Engineer: The target is a DUF434 domain-containing protein, with this sequence: MPVNRGAHPEDPGLFGDDQCDRLRAAVRDLSWLRTRGYSGDSAPELVGNRYQLKRRQRDAVARSSCSDAERAHRLQGRLPPDAIAGQELHLDGFNVLITIEAMLGGAYAFVGRDAAYRDVDPVQGTYRIAHQTTPALRRLADTLQALRPARVTWHLDRSVSNVGRVTDRIADVSAEAERPWTLDAHAGVDATLKEASAPVVTSDSAVLDASDAWLPLEGLVHARRVPDAHVVDLRPDGERSRETR

The starting design is a 74-residue minibinder: SKEERLQELERKLKKEVPGAQEYFAKLIFMPSDDMDIDKIEEGFLKSLEKSGKLTEEIKEQIKEFYKLFKEIFQ

A model of the two together, with the target as the first chain:
Amino acid sequence: MPVNRGAHPEDPGLFGDDQCDRLRAAVRDLSWLRTRGYSGDSAPELVGNRYQLKRRQRDAVARSSCSDAERAHRLQGRLPPDAIAGQELHLDGFNVLITIEAMLGGAYAFVGRDAAYRDVDPVQGTYRIAHQTTPALRRLADTLQALRPARVTWHLDRSVSNVGRVTDRIADVSAEAERPWTLDAHAGVDATLKEASAPVVTSDSAVLDASDAWLPLEGLVHARRVPDAHVVDLRPDGERSRETR
Amino acid sequence: SKEERLQELERKLKKEVPGAQEYFAKLIFMPSDDMDIDKIEEGFLKSLEKSGKLTEEIKEQIKEFYKLFKEIFQ
Repeated sequence: MPVNRGAHPEDPGLFGDDQCDRLRAAVRDLSWLRTRGYSGDSAPELVGNRYQLKRRQRDAVARSSCSDAERAHRLQGRLPPDAIAGQELHLDGFNVLITIEAMLGGAYAFVGRDAAYRDVDPVQGTYRIAHQTTPALRRLADTLQALRPARVTWHLDRSVSNVGRVTDRIADVSAEAERPWTLDAHAGVDATLKEASAPVVTSDSAVLDASDAWLPLEGLVHARRVPDAHVVDLRPDGERSRETR
Repeated sequence: SKEERLQELERKLKKEVPGAQEYFAKLIFMPSDDMDIDKIEEGFLKSLEKSGKLTEEIKEQIKEFYKLFKEIFQ
């Protein structure tokens, strides 16, 4: 019963070009509050009220904002594509897969201050295979093959419904690539990734903060394989850089 | 300096005192509104008193924070 990872009907109006200056100002202001040590829910409420943001706009702003220290740490750990060759790579499986599915389905993805790609769909603890699932996995496989890691391990939260069916789909695509991925469905995925000594792929802020090295795989897939995706750069003025494609 | 003392109190109270983040964020983020600083302070002190969390030391530090804020930004 595949679902479609399309854009929410309101998103073209919420994230169009005429909204970007306001959203980037909100990211700047929320990030300033985070830098000053306001880590709770009051700061995003205040910023959202100031800019009269809708719920989905508040979610995108919150996920794109971080303190200056968090930004500096996460950017310091951000690997260039050629640094992963011969290394082990650990994927935050559902996190990465859902973002690529969204890009392929025409849903909106966002670039935050830390240069990570994120969506704004609710995290539900359920996952349904999408029409975009196999195409997303193939984009990932092609991109990973070009980067040549020695080993790719998919970490999948065992508590997410349909994890077995997703694991089977990932295994099928891995077999096509003739470089089988290691698939590990288990509890405590975030904790495992935080403690990994090898590079990770995730947009989870707590994992990025705990990590010394991460690969911006979603951005590489965007640039190389899904260039027409709806990607909105929410980085404030002066923080937007041009990526080498 | 007054600015250094304000930042020290802000940092300390945010960590130690329930509600400080909410009440301080309201103050520092919205300085251009017709904001009644004394009512924000009063609301914070009443909230802590109602919850049984207001000690004399905390009360004096909150009052000092709001006093310094007004001196610097008004």

How does it sit on the target?

Analyst: Every structure and outcome here is computed rather than measured, so take the effects on binding as plausible estimates. The binder uses two helices. From the first, E10 forms a salt bridge with target R36, and K14 hydrogen-bonds to that residue's backbone. Both lie against Y38 in a target loop, as do Q21, F24, A25 and I28 from the second helix. Further along, binder F29 rests among the target's helical residues D29, L33, L46, V47 and R50.

Engineer: Call the best design at each point the template. What does F29Y do to it?

Analyst: It gives a large predicted loss. Phenylalanine packs against target L33, L46 and V47, while the tyrosine variant has no reliable placement, so its contacts cannot show why one added hydroxyl matters.

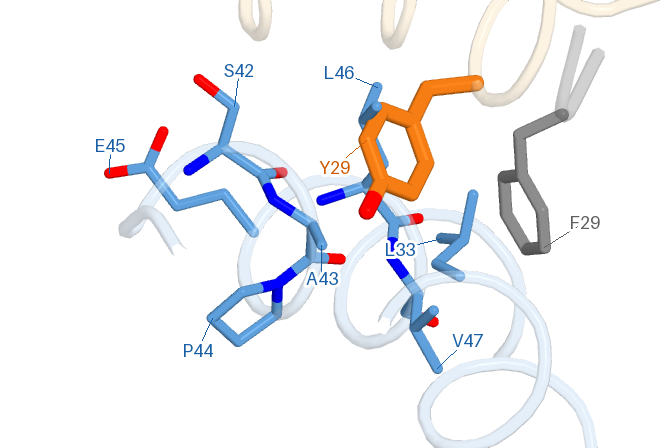
F29Y overlaid on the earlier design's pose, with the old side chain gray, the new one orange, and target residues including L33, L46 and V47 blue. Here and below, any dashes link polar atoms that lie close in one sampled model; the description keeps to bonds found in a majority of the models.

Engineer: What about A25V?

Analyst: A large loss is predicted. Alanine touches target Y38, and with valine the pose is uncertain. A branched side chain may fit poorly here, and valine is also less suited to a helix.

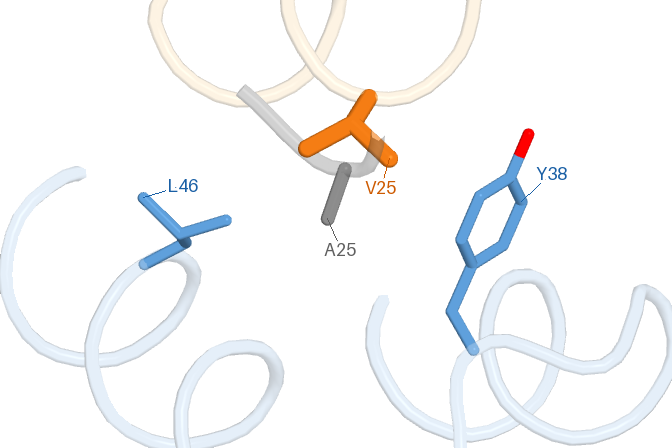
A25V beside target Y38 and L46.

Engineer: And F24M?

Analyst: That is a large predicted loss as well. The phenylalanine ring lies against target Y38; with flexible methionine, this variant finds no dependable pose to compare.

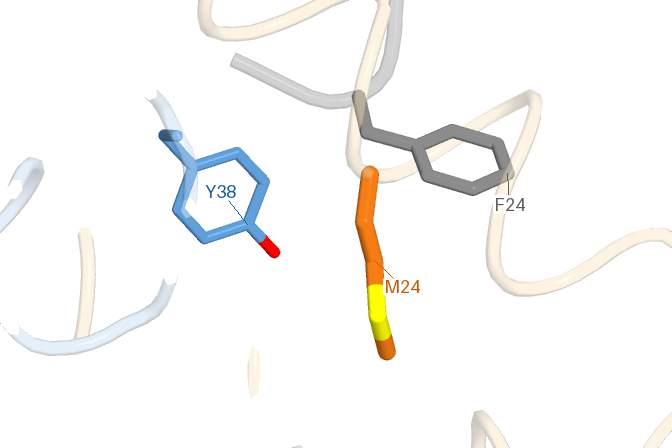
F24M beside target Y38.

Engineer: How does Q21E+F29Y fare?

Analyst: The pair brings a predicted gain and becomes the template. Binder Y29 keeps phenylalanine's packing partners and hydrogen-bonds to target D29 and R50. Binder E21 retains the bonds to the backbone of target S39 and G40, though the bond to the S39 side chain goes, as does binder I28's contact with target Y38. Since F29Y alone loses, glutamate makes the difference when tyrosine is present, perhaps as a stronger acceptor for the loop's backbone amides.

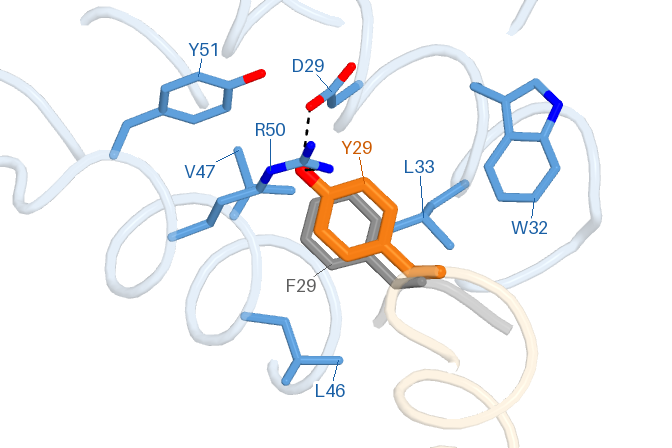
F29Y among target D29, L33, L46, V47 and R50.

Engineer: What happens with Y29L?

Analyst: The prediction is a large loss. Tyrosine both packs and bonds to target D29 and R50, whereas the leucine variant cannot be placed with confidence. Hydrophobicity without the ring or hydroxyl seems insufficient.

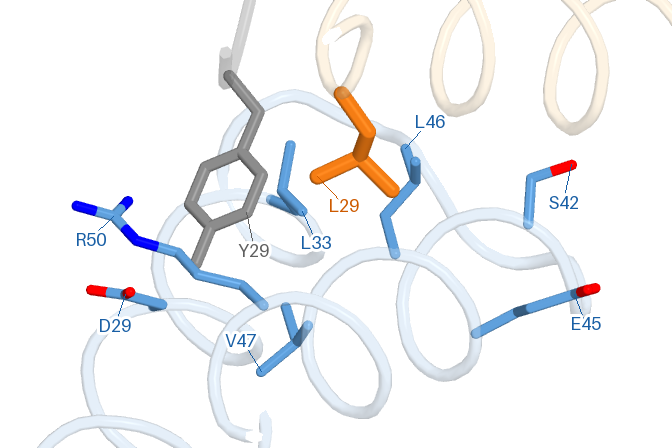
Y29L overlaid on the earlier pose, near target D29, L33, L46 and R50.

Engineer: And F24M on this template?

Analyst: Here it yields a predicted gain and is carried forward. Methionine packs against target Y38 just as phenylalanine does, and binder I28 regains its contact with that ring. The contacts do not fully explain the reversal, but a flexible side chain may help only once binder E21 and Y29 hold the pose.

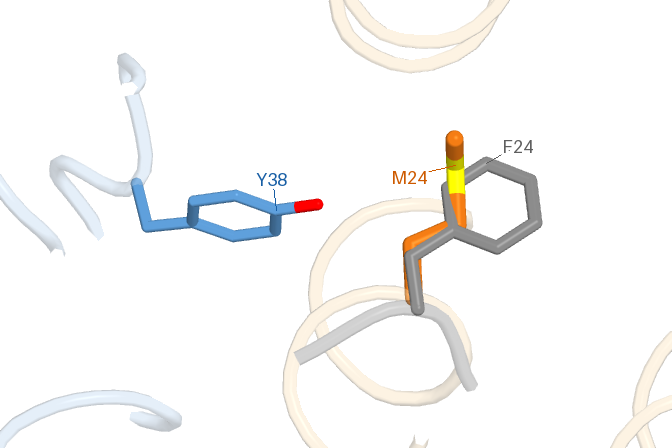
F24M next to target Y38.

Engineer: What does E21M do?

Analyst: It causes a large predicted loss. Glutamate bonds to the backbone of target S39 and G40, and methionine leaves the pose unresolved, probably because it has no side-chain oxygen to accept those bonds.

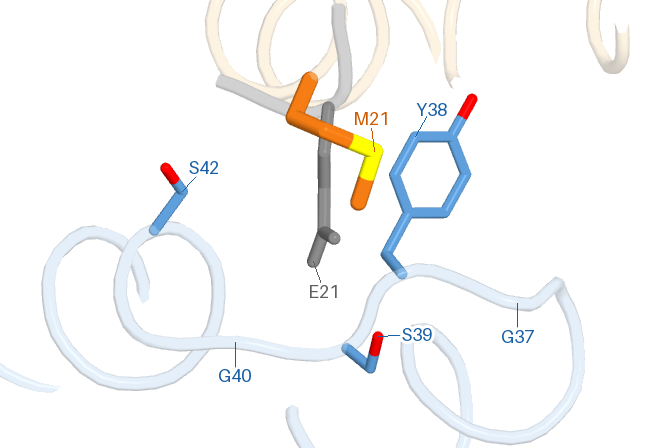
E21M beside target Y38, S39 and G40.

Engineer: How about I28L?

Analyst: Expect a large loss. Isoleucine fits against target W32, L33, R36 and Y38, but leucine gives no trustworthy placement. The two are equal in size, which suggests that the position of the branch matters.

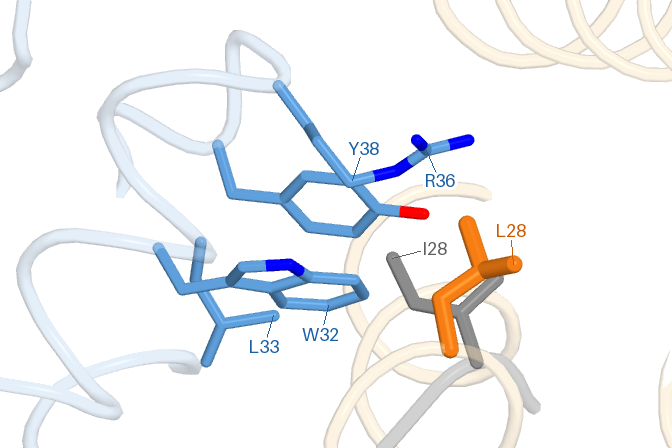
I28L among target W32, L33, R36 and Y38.

Engineer: And K14L?

Analyst: This is a large predicted gain, and the variant becomes the template. Lysine's hydrogen bond to the backbone of target R36 goes, and leucine packs against target G37 as well as Y38. Binder E21 also adds packing with target G40 and S42. A nonpolar side chain probably covers this loop better, without the cost of partly burying a charge.

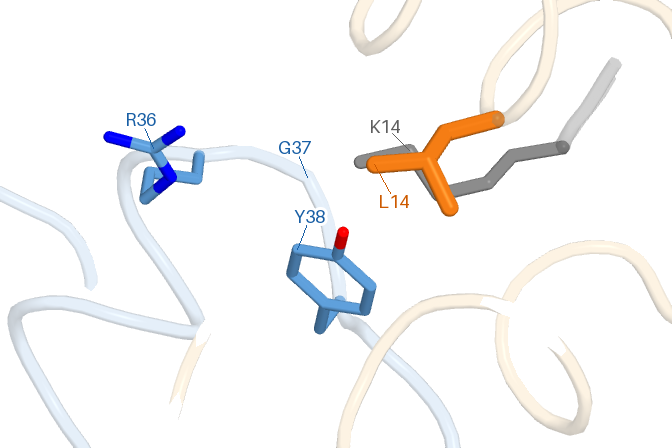
K14L beside target R36, G37 and Y38.

Engineer: What comes of I28Y?

Analyst: A large predicted loss. Isoleucine packs against target W32 and R36; tyrosine lies against W32 and Y38 and hydrogen-bonds to R36. Binder Q7 and E21 pick up contacts, but binder Y29 loses its bond to target R50, so the ring may unsettle its neighbour.

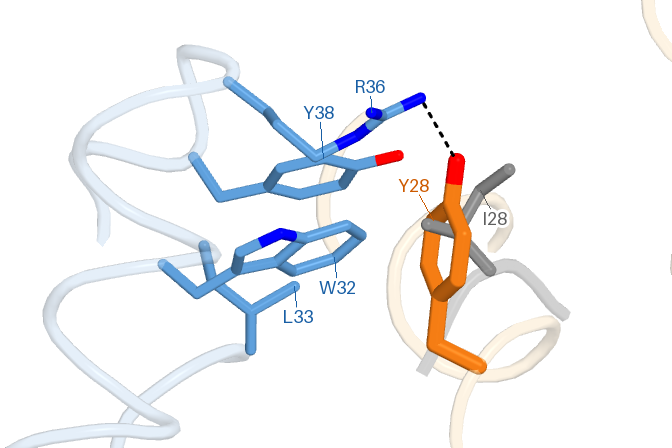
I28Y among target W32, L33, R36 and Y38.

Engineer: How does E21D compare?

Analyst: Predicted binding is about unchanged, and the template keeps glutamate. The shorter aspartate still touches target Y38 and bonds to the backbone of G40, while giving up the S39 bond and the packing with G40 and S42. A carboxylate that reaches the loop backbone appears to be enough.

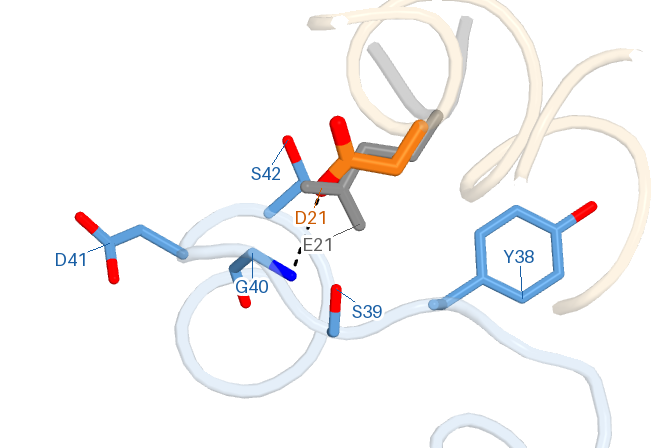
E21D beside target Y38, S39, G40 and S42.

Engineer: What about L14I+I28W?

Analyst: Together they produce a large predicted loss. Binder I14 keeps leucine's contacts with target G37 and Y38, and W28 reaches target L33 and Y38 in addition to W32 and R36. However, binder E21 loses packing with target G40 and S42, and binder Y29 loses its bond to target R50. Crowding by tryptophan is plausible, as with I28Y, but the two mutations' effects cannot be separated.

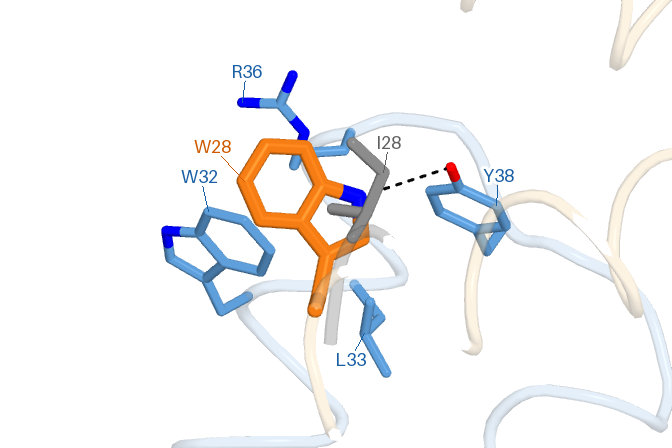
I28W among target W32, L33, R36 and Y38.

Engineer: And E10N+R11L?

Analyst: The pair is predicted to be neutral, so the template stays. Asparagine trades the salt bridge with target R36 for a bond to its backbone and still bonds to target Y38. Binder L11 packs against R36, which arginine only grazes, while binder I28 loses contact with it. These exchanges may cancel out.

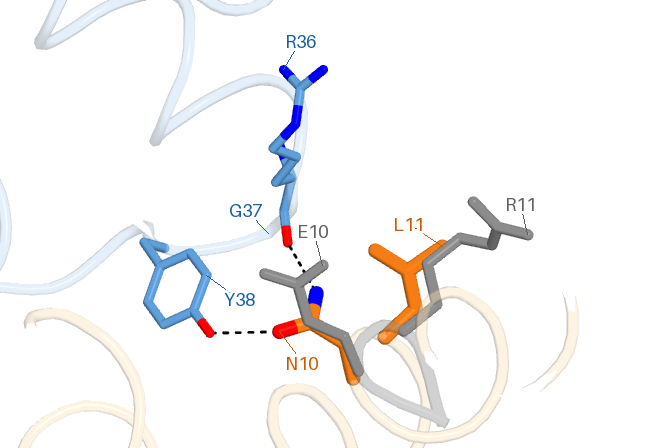
E10N+R11L beside target R36, G37 and Y38.

Engineer: What does R11E do?

Analyst: It leads to a predicted loss. Glutamate might be expected to attract target R36, but it makes no lasting target contact, and arginine makes only a marginal one. The contacts leave this result unexplained.

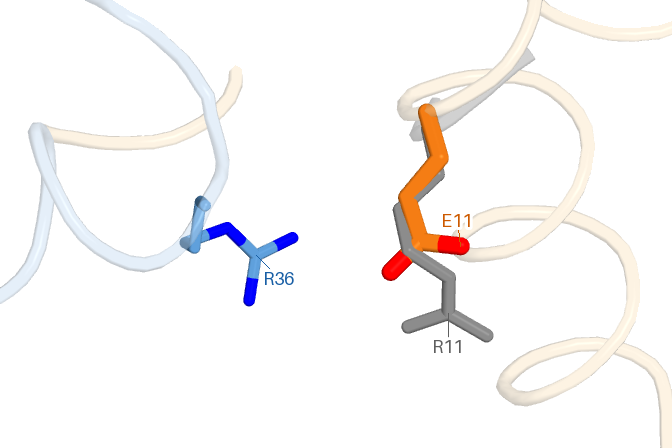
R11E near target R36.

Engineer: How does I28E fare?

Analyst: The predicted loss is large. Isoleucine offers a nonpolar surface to target W32 and R36, and the glutamate variant has no convincing pose. Burying a charge beside that tryptophan probably costs more than pairing with the arginine could repay.

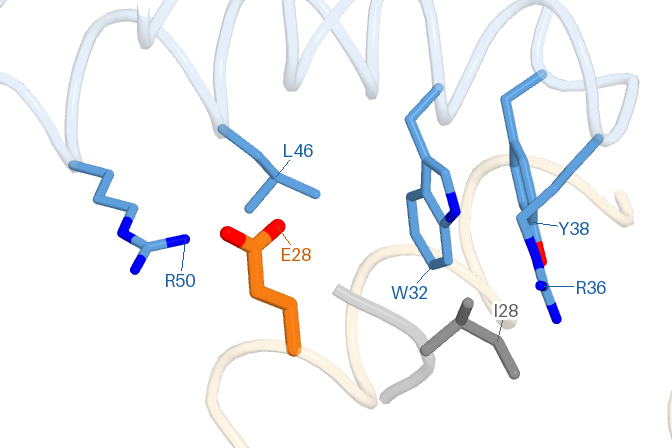
I28E overlaid on the earlier pose, near target W32, R36 and Y38.

Engineer: And A25L?

Analyst: It comes out as a predicted loss. Alanine touches only target Y38, whereas leucine also reaches L33, S42, A43 and L46, and binder M30 now meets L46 too. More contacts need not mean a better fit. Along with A25V, this suggests that a small residue lets the helix seat best.

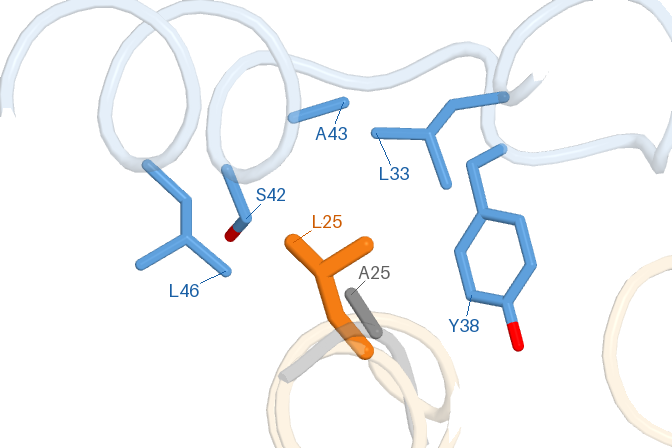
A25L among target L33, Y38, S42, A43 and L46.

Engineer: What happens with E21Y?

Analyst: A large loss is predicted. Glutamate bonds to the backbone of target S39 and G40, while tyrosine leaves the binder's placement in doubt. Like methionine, it lacks the carboxylate that this loop seems to prefer.

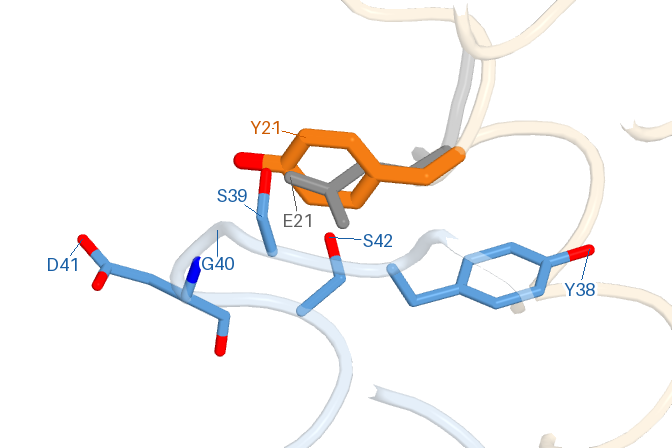
E21Y overlaid on the earlier pose, near target Y38, S39, G40 and S42.

Engineer: Which design is best overall?

Analyst: The template carrying K14L+Q21E+F24M+F29Y, a large predicted gain over the start, with a confidently modelled interface. Its sequence is: SKEERLQELERKLLKEVPGAEEYMAKLIYMPSDDMDIDKIEEGFLKSLEKSGKLTEEIKEQIKEFYKLFKEIFQ

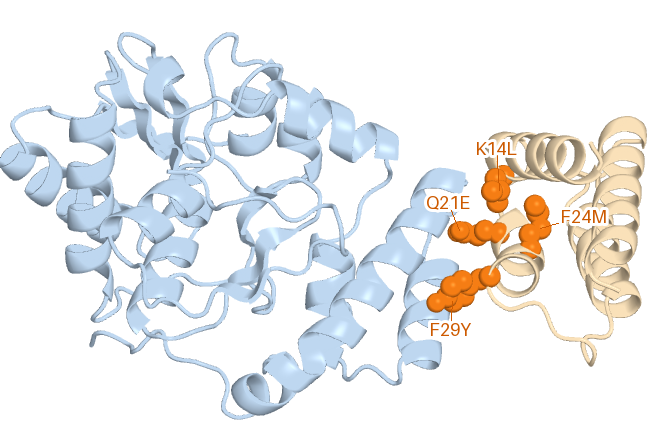
The whole final complex, with the target pale blue, the binder pale orange, and the side chains that differ from the start as orange spheres.

Engineer: So what does this target want from a binder?

Analyst: The predictions favor two anchors on the binder's second helix. One is an acid at 21, glutamate or aspartate, bonding to the target backbone around G40. The other, given that acid, is tyrosine at 29, packing against target L33, L46 and V47 and bonding to D29 and R50. Around target Y38, they favor nonpolar cover from the binder: leucine at 14, a small alanine at 25, and methionine at 24 once both anchors are present. Binder position 28 does best with isoleucine against target W32 and R36, while the salt bridge from binder E10 appears replaceable, at least alongside R11L.

In the binder, the predictions weigh against methionine or tyrosine at 21, valine or leucine at 25, leucine at 29, glutamate at 11, and leucine, glutamate or a large aromatic at 28. They also favor judging each mutation in its context, since F24M is a predicted loss on one template and a predicted gain on another.